# Designing a minibinder against a bacterial ester cyclase

Target sequence: MEPTEANKLVVQAYVKAFNQGDMQALRTIFAPDALVYGVLGWGSMEQVIPVWQELHNAFNIQLEVESIIAEGDEVAVRYTERGQSIGSFRGSAITDKTYEIVAMEHFVVRDGQVQRRWGARDSAAQFRQMGLSLG

Starting binder: MKSENFTKEELKEIAKFMSKKVEDLVKEVEKVVKKIGKDNKEAKAYLKYVKKSYKKVKKGESFEDIVTGSVLIRAALNNLKRLLKKLEEQ

This is the structural model for those sequences.
Amino acid sequence: MEPTEANKLVVQAYVKAFNQGDMQALRTIFAPDALVYGVLGWGSMEQVIPVWQELHNAFNIQLEVESIIAEGDEVAVRYTERGQSIGSFRGSAITDKTYEIVAMEHFVVRDGQVQRRWGARDSAAQFRQMGLSLG
Amino acid sequence: MKSENFTKEELKEIAKFMSKKVEDLVKEVEKVVKKIGKDNKEAKAYLKYVKKSYKKVKKGESFEDIVTGSVLIRAALNNLKRLLKKLEEQ
Repeated sequence: MEPTEANKLVVQAYVKAFNQGDMQALRTIFAPDALVYGVLGWGSMEQVIPVWQELHNAFNIQLEVESIIAEGDEVAVRYTERGQSIGSFRGSAITDKTYEIVAMEHFVVRDGQVQRRWGARDSAAQFRQMGLSLG
Repeated sequence: MKSENFTKEELKEIAKFMSKKVEDLVKEVEKVVKKIGKDNKEAKAYLKYVKKSYKKVKKGESFEDIVTGSVLIRAALNNLKRLLKKLEEQ
């Protein structure tokens, strides 16, 4: 199997685990010393896993892969991201409103595990669609 | 990525092939866990998770299950090898 194809499969496993809210899978797919950039900035796996759990509980975020490309150690993905305000995130209101936005993630994959991940999404659109303030 | 469209027969063959490929990894997980010691909480958790993942690969209900299970087995083995190396350096 080509290395870039194997790296795409690692990222696909990440997406499935994320959509399921499977924190054990997520912690395993990422290397123990991985660094993740997300909604609260950079974090270690110890810092990020609780945030992902809170996001999943609050919004049940679902990522649909629209495009995935890979070169060398790097994988880039464009998603349709969907969710619904069904729980509180960092004290947010709960509105039951849904959202649908574009999200993008970039990964460094080494030896079959994610070593670095950057996530970016239009949080303003996300929160506006759900009737939430950005605080 | 969207799900692959495989027939039931194709999934059965893919699951059979991948089960053989990952079987050696599962055996290696068992060997590494034995070297670490079965009382190690982290190693025990990885072994349980590897066995669960292997079961999903063999069952082969979807291509995503086969891929995810295979990725998780490899990742868990890598983490176990790191744990073993760390313990041997103490």

Nothing here has been measured: every structure and every statement about binding is a prediction.

## Helices 2 and 3 of the binder

The first variant carries Glu4→Ser, Tyr49→His and Val67→Ile, and is predicted to bind more weakly than the starting design, which remains the incumbent. Tyr49 packs against target Gln24 and Thr28 and hydrogen-bonds to the backbone of Ala25, whereas the shorter histidine keeps only Gln24. Position 67 still meets target Leu9, and position 4 has no lasting contact either way.

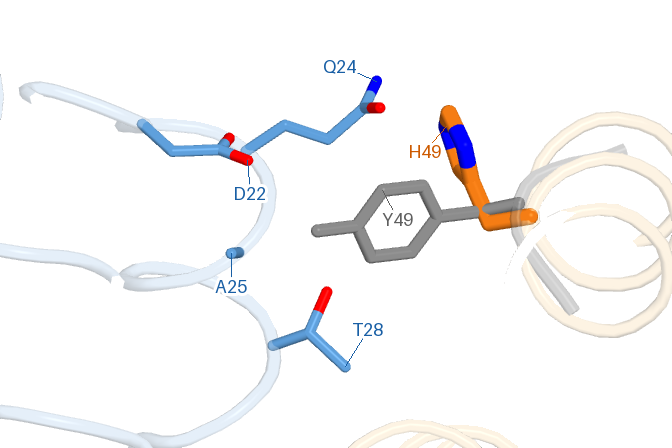
Tyr49→His beside target Asp22, Gln24, Ala25 and Thr28, with the old side chain gray, the new one orange and the target's residues blue. Throughout, dashed lines are the polar contacts of just the one model drawn; a bond that most other predictions lack is treated as absent in the text.

With Thr68→Ser and Arg82→Tyr, both in helix 3, predicted binding is stronger, and this variant becomes the incumbent. Ser68 keeps target Ala13 and adds Lys16. Tyr82 gives up arginine's hydrogen bond to target Gln113 but stays against Pro32, a plausible partner for an aromatic ring. The binder's Ala75 also gains a backbone hydrogen bond to Gln113.

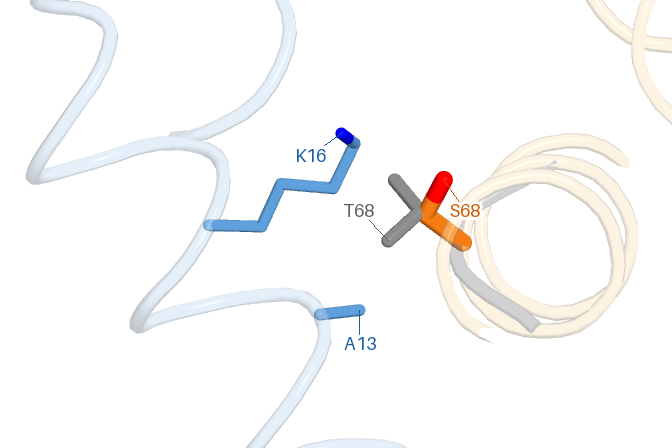
Thr68→Ser beside target Ala13 and Lys16.

Asp65→Gln with Ala75→Arg is predicted to weaken binding greatly, so both are dropped. The variant has no reliable placement on the target. Glutamine cannot reproduce Asp65's salt bridge to target Lys16, and arginine may be too large for the spot where Ala75 meets target Thr28 and Gln113.

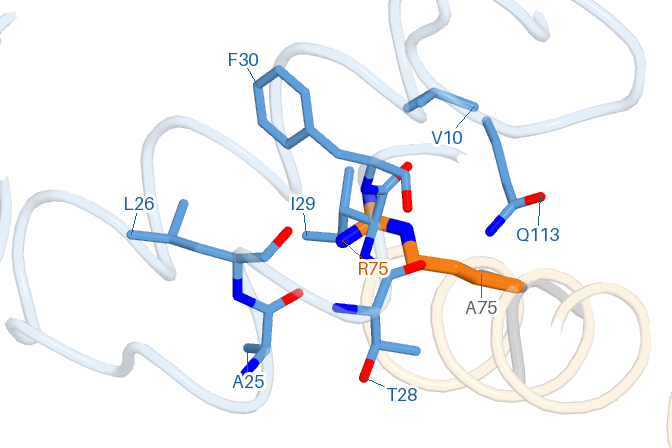
Ala75→Arg laid onto the earlier design's pose, near target Thr28, Ile29, Phe30 and Gln113.

The variant with Glu64→Ser and Ala75→Ile is expected to be a much weaker binder and is discarded. Again no dependable complex emerges. Serine may be too short to replace Glu64 against target Lys16, while branched isoleucine could crowd position 75, where the binder's backbone approaches the target.

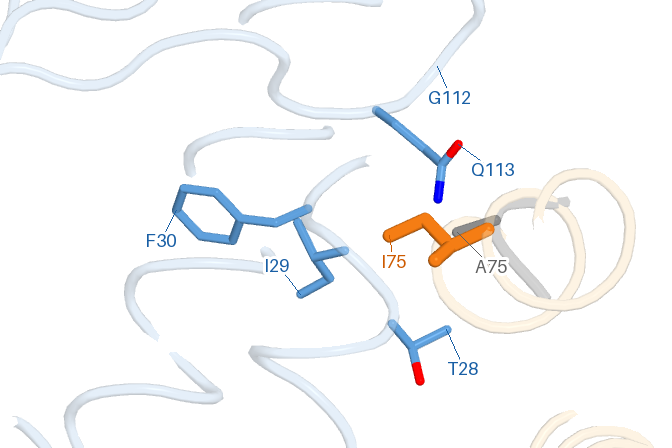
Ala75→Ile laid onto the earlier design's pose, near target Thr28, Ile29, Gly112 and Gln113.

For Ser68→Thr with Arg74→Tyr, predicted binding is far weaker, and the incumbent stands. Thr68 keeps target Ala13 and Lys16 and adds a hydrogen bond to the lysine. Tyr74 hydrogen-bonds to target Asp111 and rests on Gly112, where arginine had no stable partner. These added contacts leave the decline unexplained.

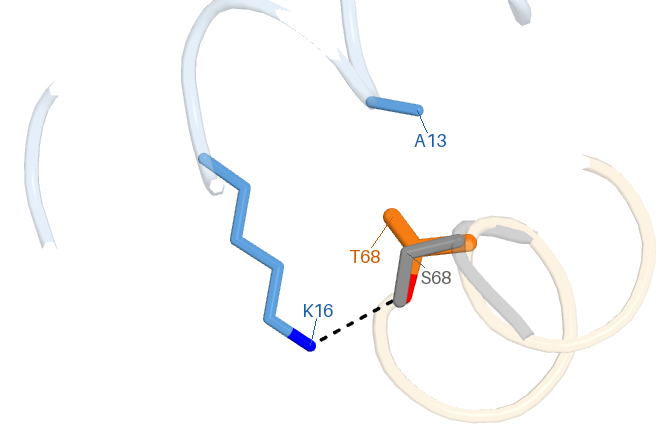
Ser68→Thr beside target Ala13 and Lys16.

## Helix 3 and its surroundings

Asn78→Arg and Asn79→Ser together are predicted to weaken binding sharply, and neither is kept. The variant's position on the target is uncertain. In the incumbent, Asn78 hydrogen-bonds to the backbone of target Asp111, and Asn79 lies against Pro32 and hydrogen-bonds to Gln113. A much longer and a shorter side chain may not reproduce that geometry.

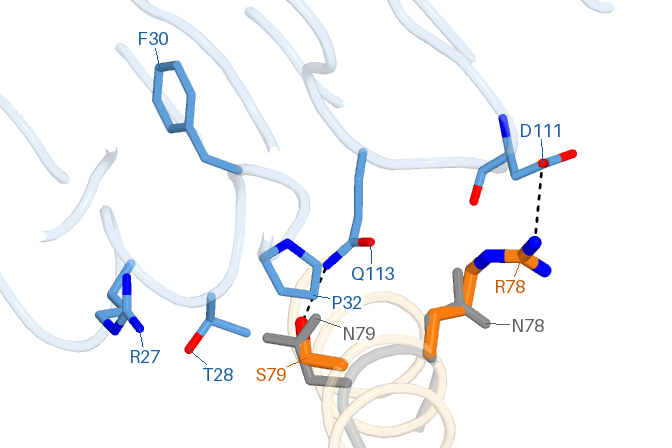
Asn78→Arg and Asn79→Ser near target Pro32, Asp111 and Gln113.

A variant pairing Tyr49→His with Leu72→Ile is predicted to bind more weakly and is set aside. His49 keeps target Gln24 and Ala25 but loses Thr28 and the backbone hydrogen bond. Leu72 nestles against target Ala25, Thr28 and Ile29, which isoleucine only grazes, perhaps because it branches closer to the backbone.

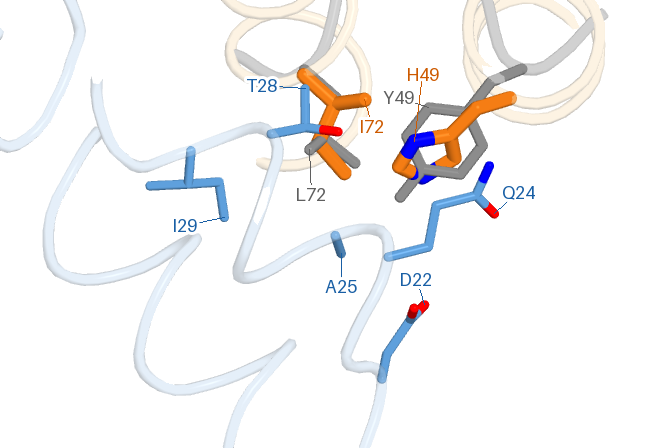
Tyr49→His and Leu72→Ile near target Gln24, Ala25, Thr28 and Ile29.

Combining Leu72→Met, Ala75→Gly and Asn79→Arg gives much weaker predicted binding, leaving the incumbent in place. Methionine retains leucine's three partners, while Gly75 only brushes target Thr28 and Gln113. Arg79 loses the hydrogen bond to Gln113 and puts its positive charge beside target Arg27. Repulsion is a plausible cause, though it is not tested alone.

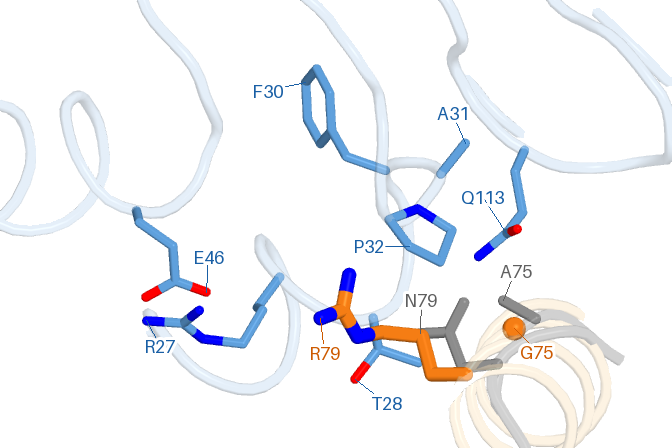
Asn79→Arg and Ala75→Gly near target Arg27, Thr28, Pro32 and Gln113.

The variant with Lys2→Phe, Glu64→Trp and Asn78→Lys is expected to be a far weaker binder and is not retained. It finds no convincing docked arrangement. Lys2, in the binder's N-terminal loop, has no persistent contact to lose in the incumbent. Tryptophan removes an acid beside target Lys16, and lysine replaces the amide that bonds to the backbone of target Asp111; either could matter.

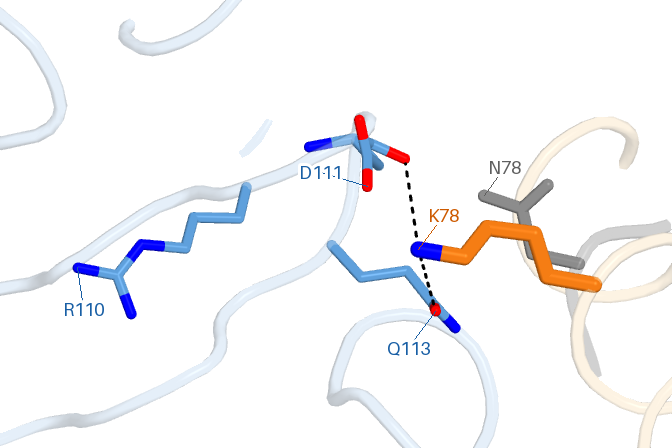
Asn78→Lys near target Arg110, Asp111 and Gln113.

Tyr49→His and Val67→Ile, now on the current incumbent, are predicted to weaken binding markedly and are again dropped. His49 keeps target Gln24, Ala25 and Thr28 but lacks tyrosine's hydrogen bond to the Ala25 backbone. Ile67 meets target Leu9 as valine does. Such modest contact changes do not explain so large a decline.

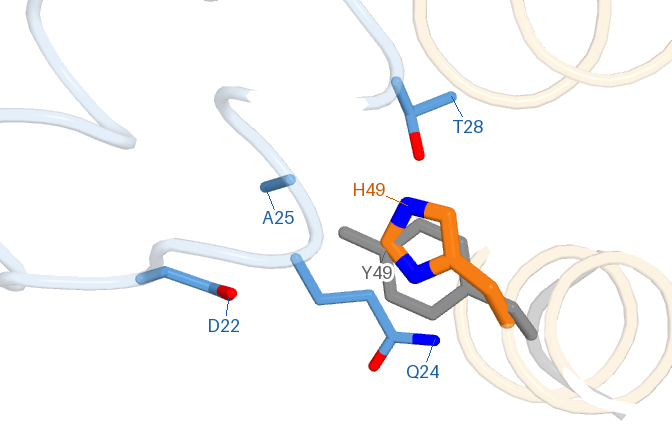
Tyr49→His beside target Asp22, Gln24, Ala25 and Thr28.

With Asp65→Ser and Ala75→Ser, predicted binding is much weaker, and the incumbent is unchanged. No trustworthy binding mode appears. Serine is only slightly larger than alanine, which casts suspicion on the lost salt bridge from Asp65 to target Lys16, although a hydroxyl may also suit position 75 poorly.

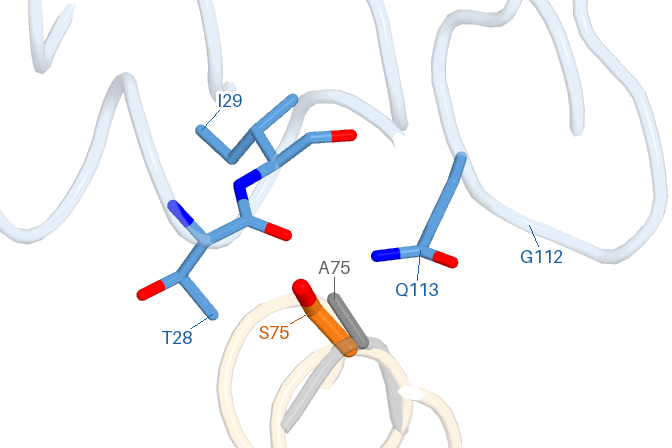
Ala75→Ser laid onto the earlier design's pose, near target Thr28, Ile29, Gly112 and Gln113.

## Around target Leu9, Gln113 and Thr28

The variant with Lys56→Glu and Val67→Ala is predicted to bind more tightly and takes over as incumbent. Position 56, in helix 2, has no regular target contact before or after. Ala67 touches target Leu9 more lightly than valine, but the binder's Val71 now reaches that leucine, while Ser68 loses its packing against target Lys16. The smaller side chain may let helix 3 settle differently.

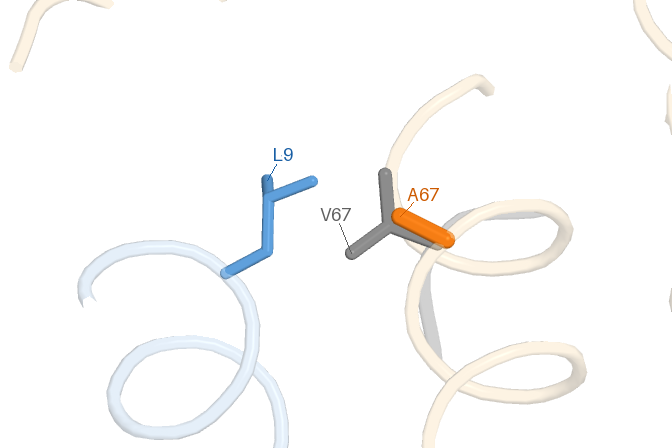
Val67→Ala beside target Leu9.

Phe63→Tyr with Ala67→Phe is predicted to weaken binding, so neither is carried forward. Phe67 reaches target Met1 and Leu9, but Tyr63 loses the hold that Phe63 had on Leu9. Together with the Ile67 variants, this suggests that bulk at position 67 is unhelpful, although the added hydroxyl at 63 could also be responsible.

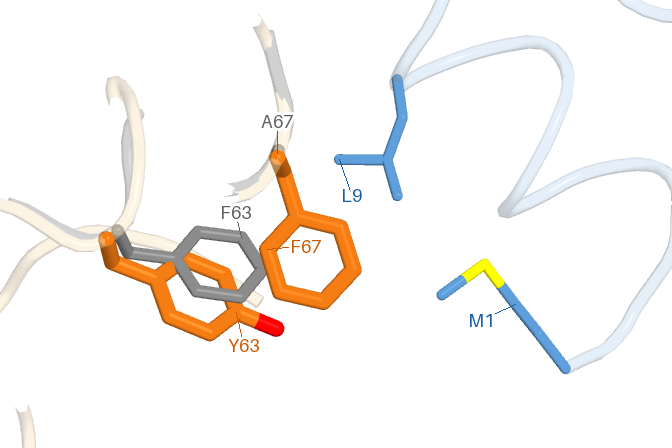
Ala67→Phe and Phe63→Tyr near target Met1 and Leu9.

The variant with Lys20→Asp and Ala75→Gly is expected to be a stronger binder and becomes the incumbent. Position 20, in helix 1, has no sustained target contact with either residue. Gly75 gives up alanine's packing but keeps the backbone hydrogen bond to target Gln113, which the binder's Asn78 now also touches. Asn79 switches a hydrogen bond from the backbone of target Thr28 to that of Arg27, and Tyr49 loses one to target Asp22. Glycine may allow a closer approach, and its earlier poor showing probably involved the accompanying mutations.

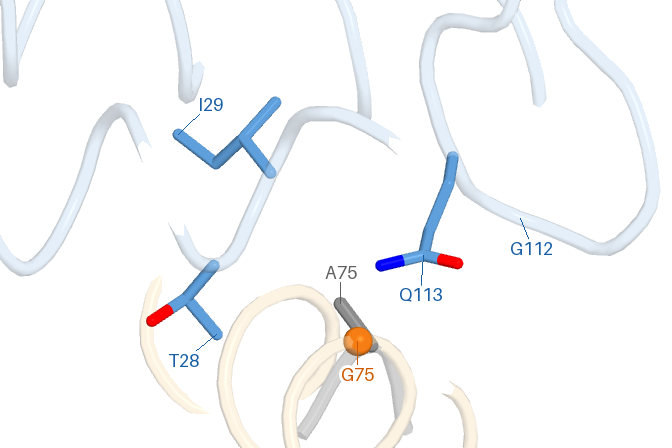
Ala75→Gly near target Thr28, Ile29, Gly112 and Gln113.

Glu64→Gln, Ala67→Ser and Asn78→Gly together leave predicted binding about the same, and the incumbent stays. Gln64 still lies against target Lys16, Ser67 skims Leu9, and Gly78 loses the hydrogen bond to the Asp111 backbone and most contact with Gln113. Neither that bond nor the charge at 64 appears essential, so the earlier losses with arginine or lysine at 78 may reflect length or charge.

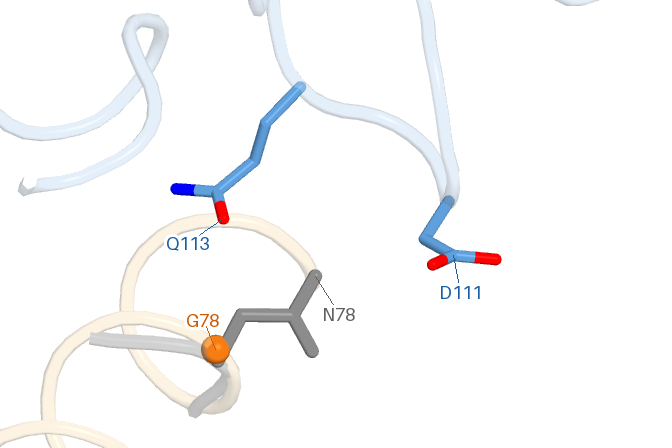
Asn78→Gly near target Asp111 and Gln113.

With Ala45→Lys, Tyr46→Asn and Tyr49→Gln, all in helix 2, the binder is predicted to bind more tightly, and all three are kept. Lys45 comes into light contact with target Gln24, Asn46 only grazes Thr28, and Gln49 retains just Thr28 of tyrosine's three partners. Elsewhere, the binder's Lys52 gains a salt bridge to target Asp22 and its Phe6 meets target Glu5, while Asn78 leaves Gln113 and Asn79 loses its bond to Arg27. Removing two rings may let the helix shift favorably. Tyrosine is evidently dispensable at 49, so its lost contacts alone cannot explain the histidine variants.

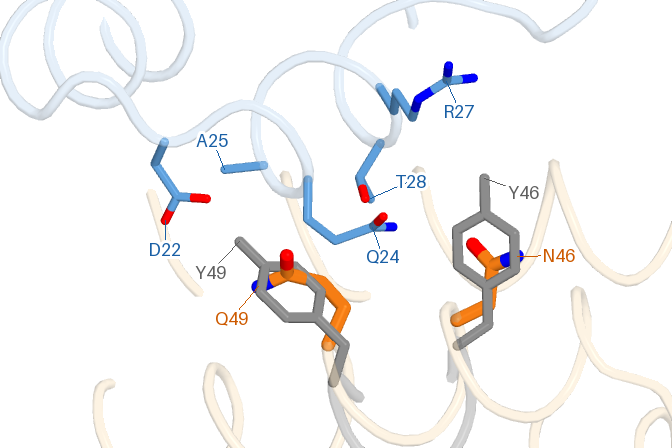
Tyr49→Gln and Tyr46→Asn near target Asp22, Gln24, Arg27 and Thr28.

## The resulting complex

This variant is the best overall, with a confidently modelled interface and far stronger predicted binding than the start. It carries Lys20→Asp, Ala45→Lys, Tyr46→Asn, Tyr49→Gln, Lys56→Glu, Val67→Ala, Thr68→Ser, Ala75→Gly and Arg82→Tyr.

Its sequence: MKSENFTKEELKEIAKFMSDKVEDLVKEVEKVVKKIGKDNKEAKKNLKQVKKSYKEVKKGESFEDIASGSVLIRGALNNLKYLLKKLEEQ

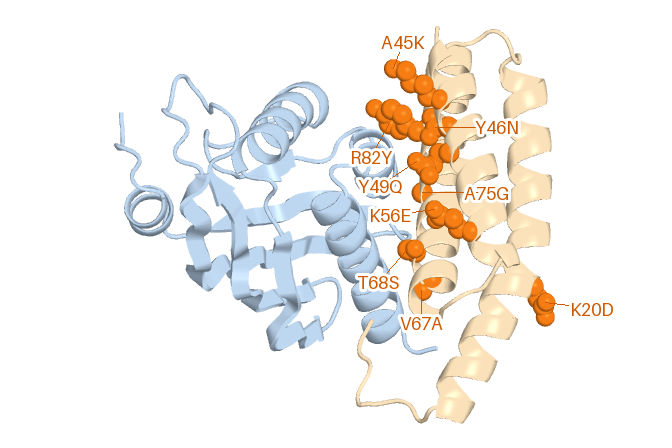
The whole complex, with the target pale blue, the binder pale orange and side chains that differ from the start as orange spheres.

## What the target wants

The predictions favor an interface carried by binder helix 3, though no mutation is tested alone. Its nonpolar core uses Phe63 and Val71 against target Leu9, with Val71 also covering Val10 and Ala13, and Leu72 against target Ala25, Thr28 and Ile29. Small side chains suit the positions between them: alanine at 67, serine at 68 and glycine or alanine at 75.

Around that core, the predictions favor Asp65 paired with target Lys16, glutamate or glutamine at 64, Asn79 bonded to target Gln113, and Tyr82 against target Pro32. Position 78 accepts asparagine or glycine. Helix 2 contributes Gln49 against target Thr28 and Lys52 paired with target Asp22.

The changes to avoid are those that accompany weaker predicted binding: bulk at 67, anything larger than alanine at 75, loss of the acid at 65, long basic side chains at 78 or 79, histidine at 49, isoleucine at 72 and tyrosine at 63 or 74. Extra contacts alone do not guarantee a better prediction.